# Side-chain edits in a minibinder against an HTH hxlR-type domain-containing protein

The target is an HTH hxlR-type domain-containing protein.

Target sequence: MTENECQVGHKQEIMAVHDAMDVLNGKWKVSIISSICYYNKRRFSDILNDVHGISNKMLSKELKELETNKLINRTVLDTQPISVQYQLTEYGLTLKTIINNLAEWGKAHRKVIIGK

Starting binder sequence: SIEEVKELLKIYKTAPKSEKKDILYEMIDLLAYIMYNADDDEDEDEIDYLMDVLDKAYDELRAAQ

The two are predicted to dock like this:
């Protein structure tokens, strides 16, 4: 292994993390994705209930961005009245391992902070 | 449509407590559909008003639990 390859490898990993955060960044996106990931299919109102504190307007904005990034699909349901259902794409489902690891880290972190 | 949300809101106001949650979720889902399809300037003020109304109604239902 050359010094050049070691240095390039480290820079590549840091840049890859930055690239991932460009897609997942913000207060809400990871929480929204986890709602859809764990329940498979969610209506807008279901996600609104799952992600505490988000407004209707912010959720609409965040869902449009996730769709633009090809992480979720939007389906209009033939209900009365009309409703909208969201589901992870096949590409979006590749995030499931990351979501699970974040959940496990979050549980462990909570124990550290509470002192238990 | 916006008119459908307003009609549901009238029904919501007089609905039994047991039905209010389902009607509210129907309005929220319908307004989300309308927001997605709206042009930037089309009905913006009315949509913003209805979002505020539904957000407040949602908070009130949670507080009543």
């Amino acid at each position: 292994m050359t010094e050049n390859e070691c240095q390039v490898g480290h820079k590549q990993e840091i840049m890859a993390v930055h690239d991932a955060m460009d897609v997942l960044n913000g207060k809400w996106k990871v929480s929204i994705i986890s709602s859809i990931c764990y329940y498979n299919k969610r209506r807008f109102s279901d996600i609104l209930n799952d992600v505490h504190g988000i407004s209707n307007k912010m959720l609409s904005k965040e869902l449009k961005e996730l769709e633009t990034n090809k992480l979720i699909n939007r389906t209009v349901l033939d209900t009365q009245p009309i409703s909208v259902q969201y589901q992870l794409t096949e590409y979006g489902l590749t995030l499931k391992t990351i979501i699970n690891n974040l959940a496990e880290w979050g549980k462990a972190h909570r124990k550290v902070i509470i002192g238990k | 449509s916006i008119e459908e949300v307003k009609e549901l809101l009238k029904i919501y106001k007089t609905a039994p407590k047991s039905e209010k949650k389902d009607i509210l979720y129907e309005m929220i889902d319908l307004l989300a559909y309308i927001m997605y399809n709206a042009d930037d300037d089309e009905d913006e003020d009315e949509i913003d008003y209805l979002m505020d109304v539904l957000d407040k109604a949602y908070d009130e239902l949670r507080a009543a639990q």

Every outcome here is a prediction drawn from a computed structure of the interface, and nothing is measured.

## The middle of binder helix 2

E26R, in helix 2 of the starting binder, leaves predicted affinity about the same. Glutamate and arginine both rest against P81 in a target loop, which suggests that this contact is indifferent to charge. The starting design remains the baseline.

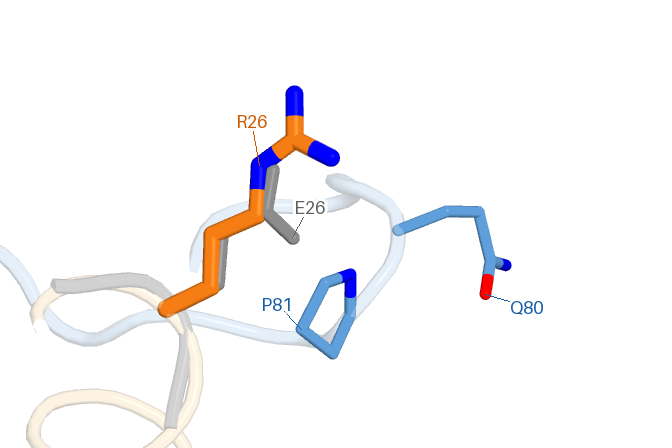
E26R beside target Q80 and P81, with the old side chain in gray, the new one in orange and target residues in blue. The close-ups each come from a single predicted structure, whose polar contacts are dashed; only those that persist from model to model count as bonds in the text.

With Y25D, the modelled interaction gets stronger, and this variant becomes the baseline. Aspartate keeps the tyrosine's contact with target S45, while binder Y58 gains packing against target N49. A small acidic residue may suit this polar patch near target R43 better than a bulky ring does.

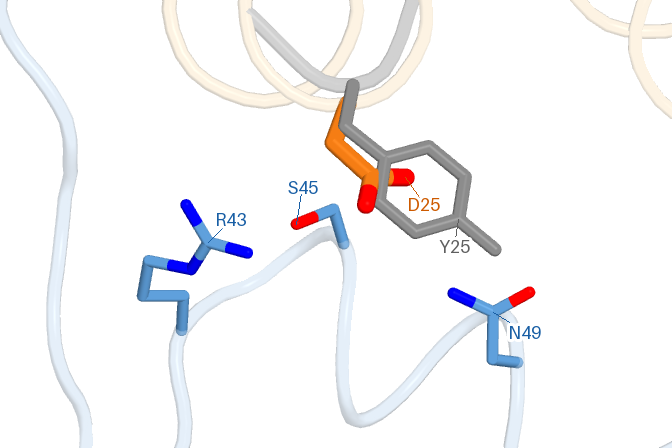
Y25D with target R43, S45 and N49.

D29Y brings a large predicted loss. In the baseline, D29 forms a salt bridge with target R43 and hydrogen bonds to both the backbone and side chain of target S45. Tyrosine is uncharged and probably too large to reproduce that arrangement, and the binder can no longer be placed reliably.

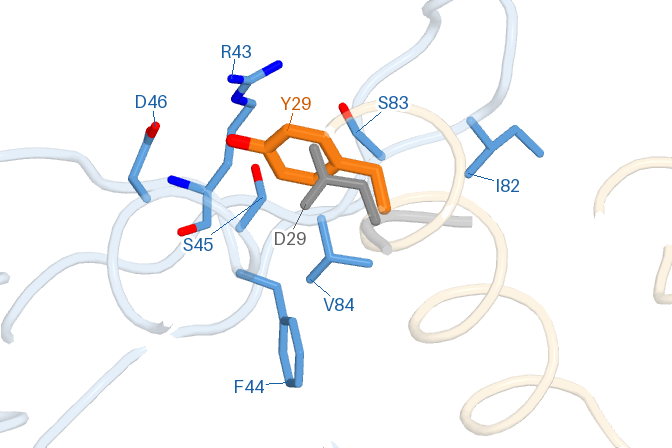
D29Y laid onto the baseline pose, among target R43, F44, S45 and S83.

## Binder helices 2 and 3 along the target's helices

Y58R, in helix 3, makes little difference to the modelled interface. Tyrosine touches and hydrogen bonds to target N49, whereas arginine lies against target L48 and bonds to the backbone of target I54. Binder R62 also loses its packing with target H52. The exchanges appear to cancel, and the edit is not retained.

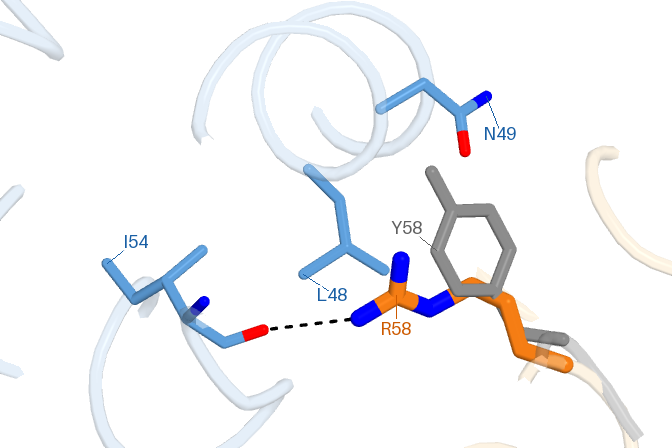
Y58R near target L48, N49 and I54.

After M35H in helix 2, the design is more likely to bind, by the model, and the edit joins the baseline. Methionine sits against target S60, while histidine only grazes it, so the contacts do not explain the gain. A polar residue may simply be more comfortable beside this serine.

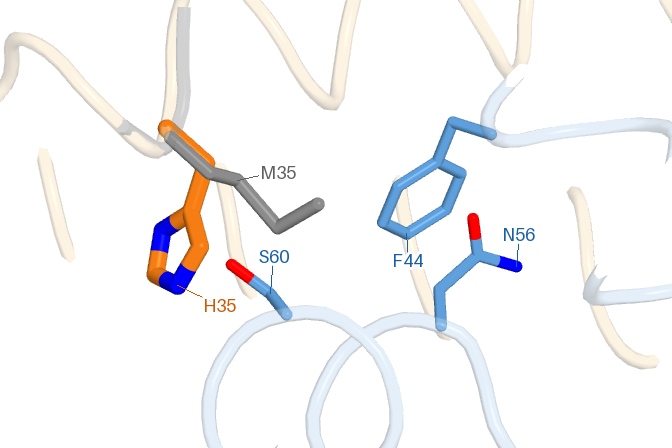
M35H with target F44, N56 and S60.

Together, D29T and Y36N lower predicted affinity sharply, leaving no dependable model of the complex. The first edit removes the carboxylate that engages target R43 and S45. The second removes a tyrosine that contacts target R74 and hydrogen bonds to target E67. The result resembles that of D29Y, but the two edits cannot be separated here.

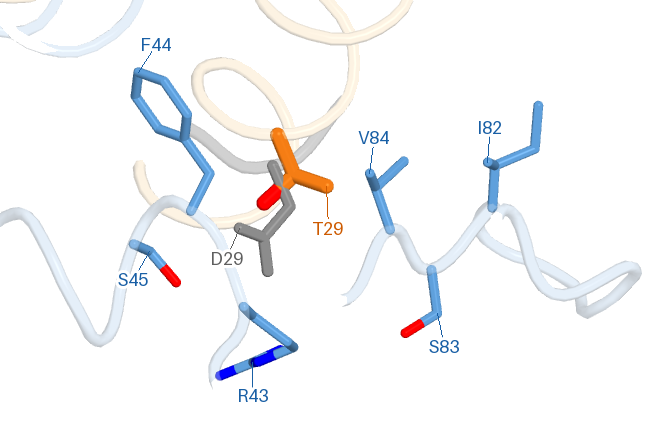
D29T surrounded by target R43, F44, S45 and S83.

I28Q improves the modelled interface and is carried forward. Glutamine preserves the isoleucine's contacts with target F44, S45 and L48, and its amide adds a hydrogen bond to target N56. Elsewhere, binder D25 takes over from Y58 in bonding to target N49, the binder M51 backbone bonds to target N56, and binder D52 pairs with target K57. A polar tip on a nonpolar stem plausibly suits this mixed surface.

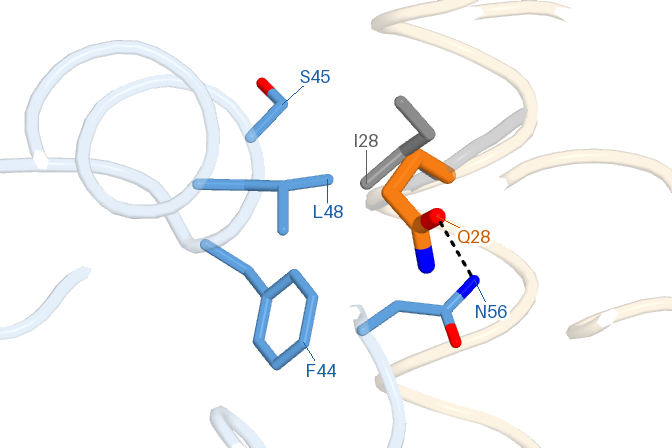
I28Q facing target F44, S45, L48 and N56.

The modelled interaction gets weaker with Y36V. Tyrosine spans target K64 and R74 and offers its hydroxyl to target E67, but the short valine reaches only R74. The lost contacts may contribute in this variant, although that does not establish a strict need for tyrosine. The baseline keeps Y36.

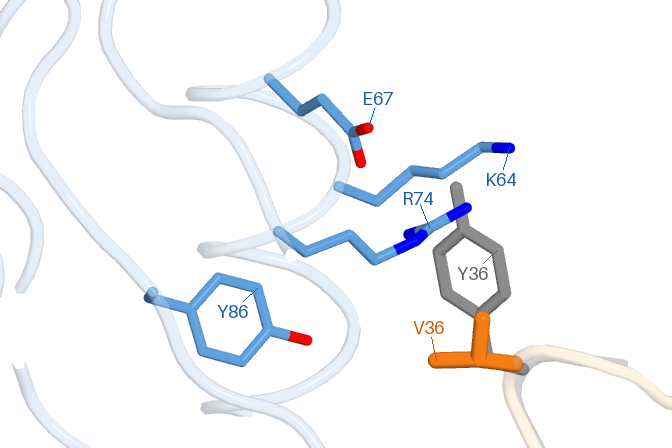
Y36V with target K64, E67, R74 and Y86.

D25Y, a return to the starting residue, makes the design much less likely to bind, by the model. Tyrosine still touches target S45 and bonds to target N49, and binder Y58 and R62 even gain hydrogen bonds. However, binder Q28 loses its hold on target F44 and N56, suggesting that the ring shifts how the neighbouring helix turn sits. D25 stays.

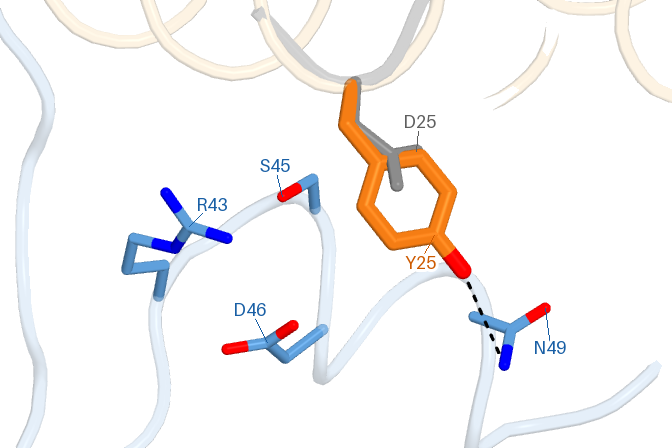
D25Y next to target R43, S45, D46 and N49.

With D48V in helix 3, the modelled interface deteriorates markedly. Aspartate forms a salt bridge with target K57, whereas valine finds no lasting partner. The bridge from binder D52 to K57 also disappears, as does a hydrogen bond that binder H35 makes to target S60 in this baseline. Disengagement from the lysine is a likely cause.

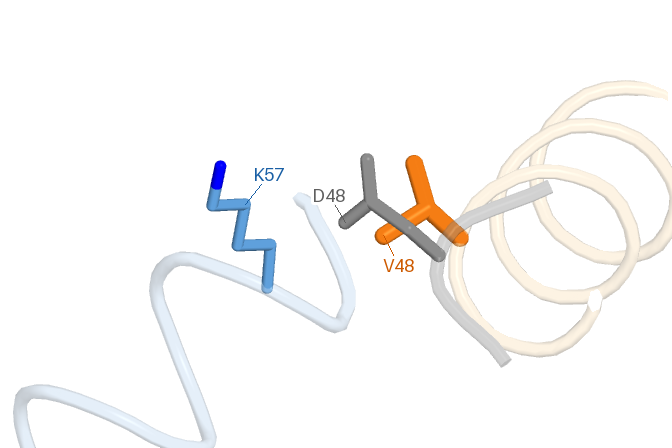
D48V opposite target K57.

## The target's loops and the surface from K57 to K64

Combining L8M in helix 1 with Y58R yields a predicted gain, and both edits enter the baseline. Methionine settles against target P81, which leucine scarcely reaches. Arginine keeps the contact with target L48 and adds a hydrogen bond to the target I54 backbone. Binder R62 now bonds to the backbones of target L48 and N49 and leans on target H52, although binder Q28 loses some packing and H35 loses its hydrogen bond. Y58R alone is neutral on an earlier baseline and L8M is untested alone, so neither can take sole credit.

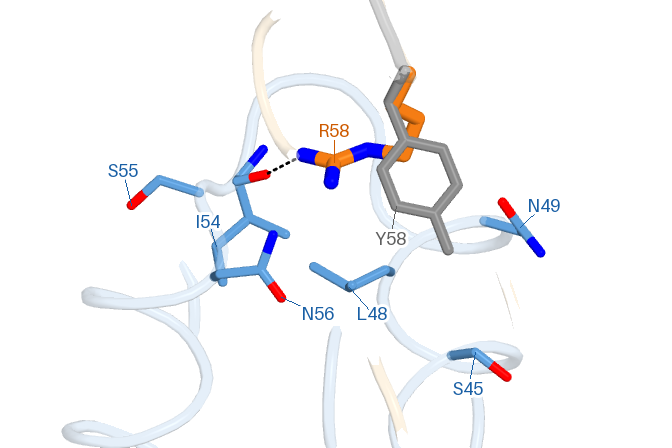
Y58R with target L48, N49, I54 and their neighbours.

Predicted affinity holds steady with H35D. Where histidine only brushes target S60, aspartate hydrogen bonds to it and forms a salt bridge with target K64. Binder R62, meanwhile, loses its bond to target N49. That loss, or the cost of stripping water from charged groups, may offset the new bonds. H35 remains in the baseline.

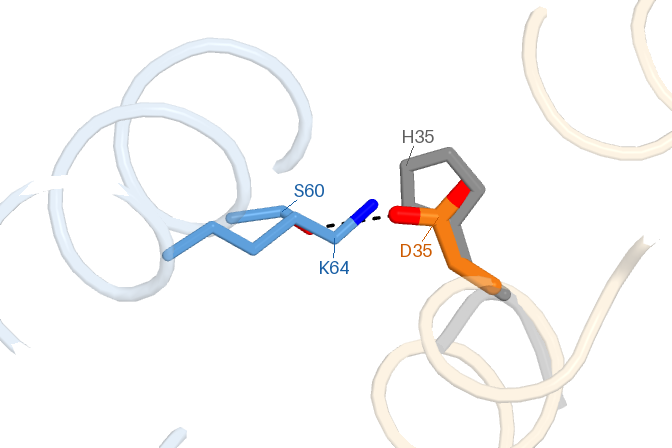
H35D beside target S60 and K64.

D48L leaves the modelled interaction essentially unchanged and is not adopted. Leucine gives up the salt bridge but still lies against target K57. Binder H35 regains its bond to target S60, while binder R62 loses some contacts. Set beside D48V, this suggests that reaching the lysine matters more than pairing with its charge, though the two baselines differ.

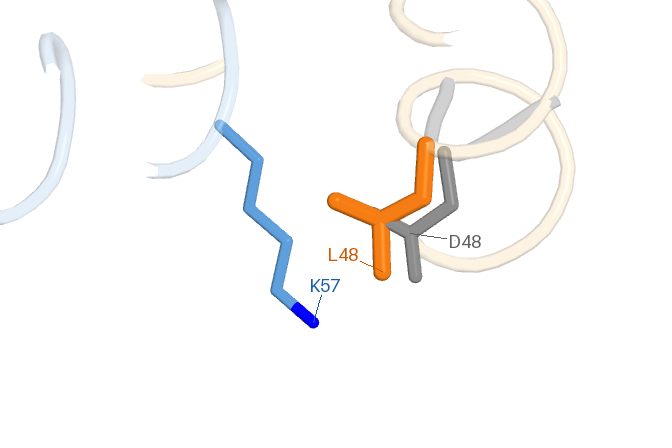
D48L opposite target K57.

## Around target F44, S45 and N49

The variant carrying E4D and A32L shows a large predicted loss. In helix 1, shortening E4 ends a marginal contact with target P81. In helix 2, leucine extends beyond alanine's partner, target F44, to touch target V84 and Y86. Yet binder Y36, R58 and R62 lose their hydrogen bonds to target E67, I54 and N49, respectively. The added bulk may wedge the surfaces apart, but neither edit is tested alone.

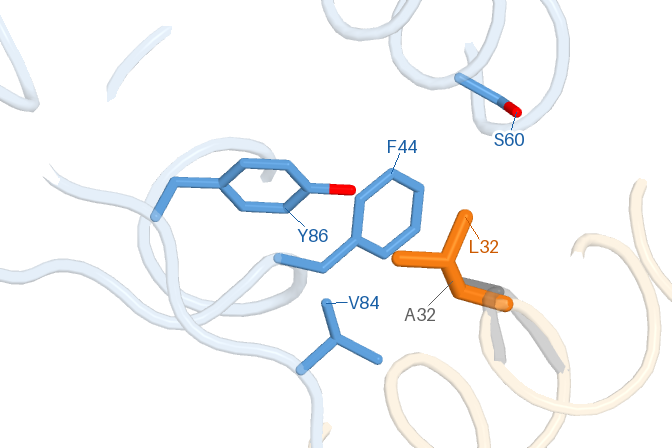
A32L among target F44, S60, V84 and Y86.

When K21Y is paired with R58Y, the modelled interaction gets much weaker. Position 21 in helix 2 loses its faint contact with target N49. Y58 still meets target L48 but lacks the bond to the target I54 backbone, and binder R62 releases the backbones of target L48 and N49. Contacts gained by binder Q28 and H35 do not compensate. This fits a cooperative role for the two arginines, although K21Y may share responsibility.

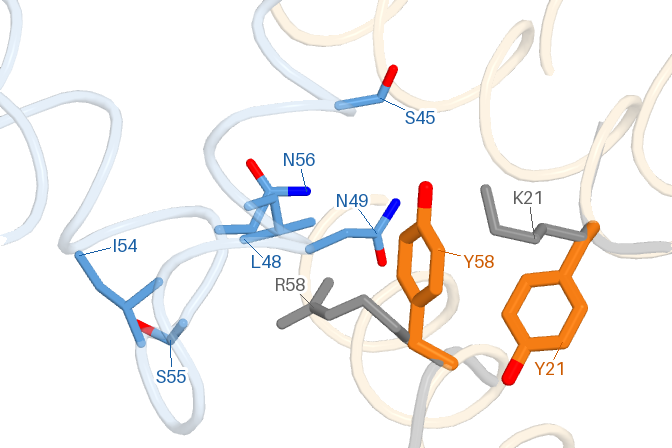
R58Y and K21Y with target S45, L48, N49 and I54.

Predicted affinity is far lower with D29L, and the binder's position on the target becomes uncertain. Leucine is close to aspartate in shape, but its side chain can neither pair with target R43 nor accept hydrogen bonds from target S45. Taken with D29Y, this points to a need for the carboxylate itself.

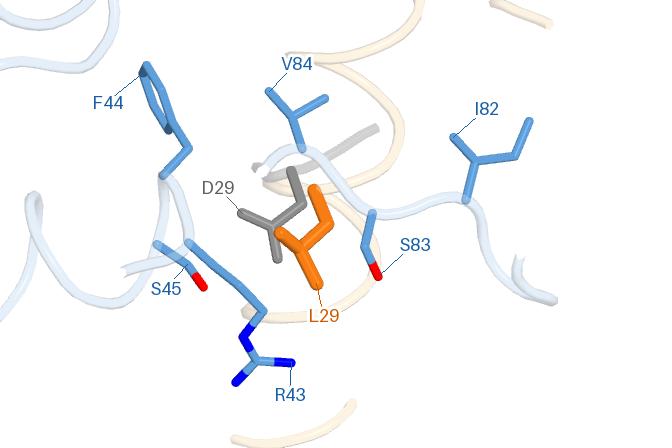
D29L amid target R43, F44, S45 and S83.

## The interface rim and binder helix 3

E4M with Y36G leaves the design about as likely to bind, by the model, and neither edit is kept. Methionine, like glutamate, only skims target P81. Glycine gives up the tyrosine's contacts with target K64 and E67 and hardly reaches target R74. Given the loss with Y36V, the contacts do not explain this tolerance, and compensation by E4M cannot be excluded.

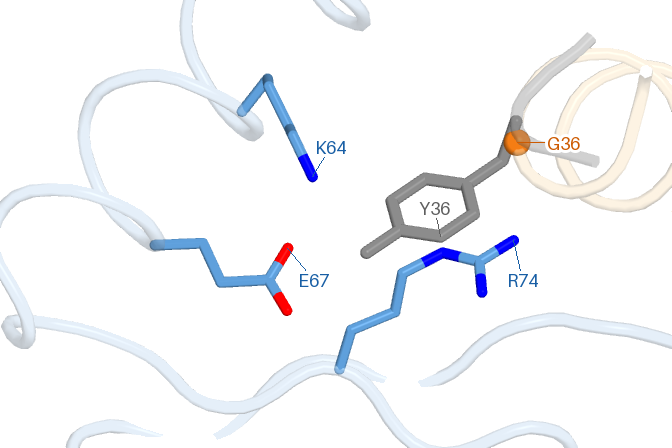
Y36G with target K64, E67 and R74.

R62K produces no clear predicted gain or loss, so the baseline stands. Arginine bonds to the backbones of target L48 and N49 and rests on target H52, while lysine makes only glancing contact with all three. Binder D55 gains packing against target N56. The R62 hydrogen bonds therefore seem dispensable, at least while a positive charge remains.

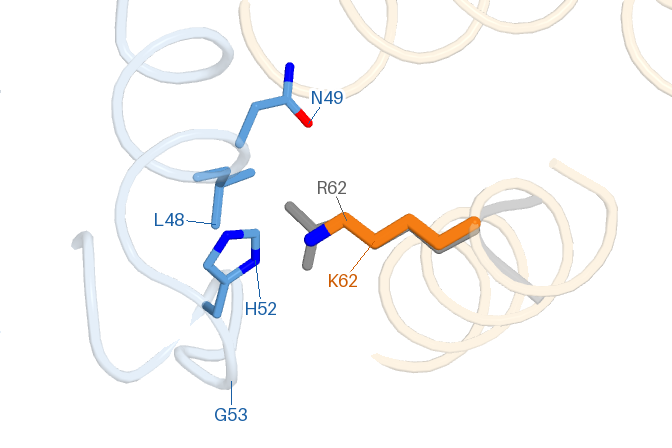
R62K near target L48, N49, H52 and G53.

M51V causes the modelled interface to deteriorate greatly and is discarded. Both side chains contact target N56 and K57, but in the variant binder D55 trades its hydrogen bond to N56 for simple packing. Short, branched valine may fill this space less well than flexible methionine, and it is generally less favorable in a helix.

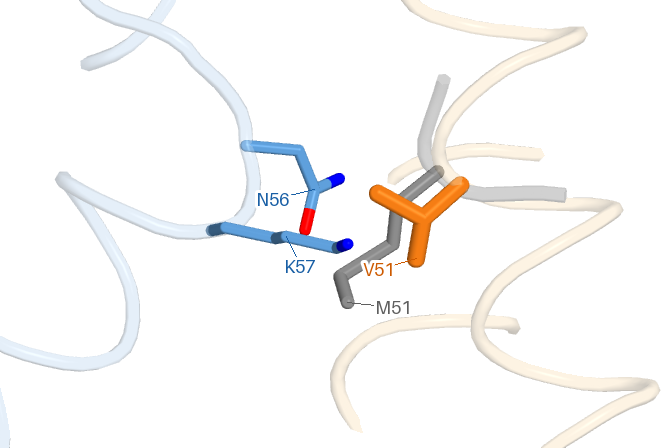
M51V facing target N56 and K57.

## The resulting interface

The best design overall carries L8M, Y25D, I28Q, M35H and Y58R. Its predicted affinity is far higher than that of the starting binder, and its interface is modelled with confidence.

Final binder sequence: SIEEVKEMLKIYKTAPKSEKKDILDEMQDLLAYIHYNADDDEDEDEIDYLMDVLDKARDELRAAQ

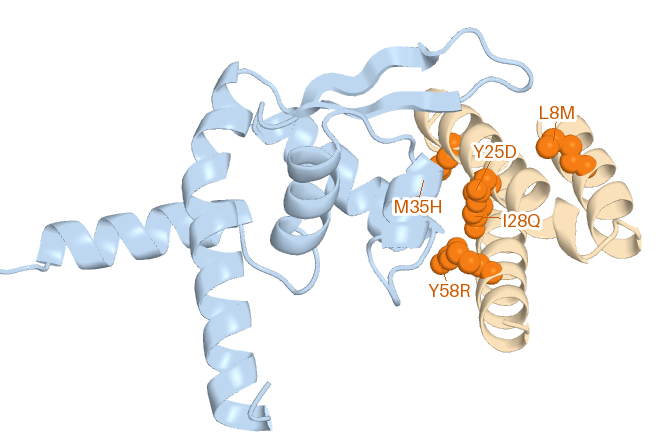
The whole final complex, with the target in pale blue, the binder in pale orange and side chains that differ from the start as orange spheres.

Above all, the predictions favor aspartate at binder position 29, where it engages target R43 and S45. Nearby, they prefer a small acidic residue at 25, glutamine at 28 to reach target N56, and a polar residue such as histidine or aspartate at 35. On helix 3, they favor methionine at 51 and a side chain at 48 that reaches target K57, whether by charge or by packing. Methionine at 8 and arginine at 58 are supported as a pair, contacting the target's loops at P81 and I54.

The predictions argue against replacing binder D29, against tyrosine at 25, and against valine at 36, 48 or 51. Keeping alanine at 32 against target F44 is prudent, though that evidence comes from a double edit. Binder positions 26 and 62 appear more forgiving, accepting arginine and lysine, respectively, with little predicted change.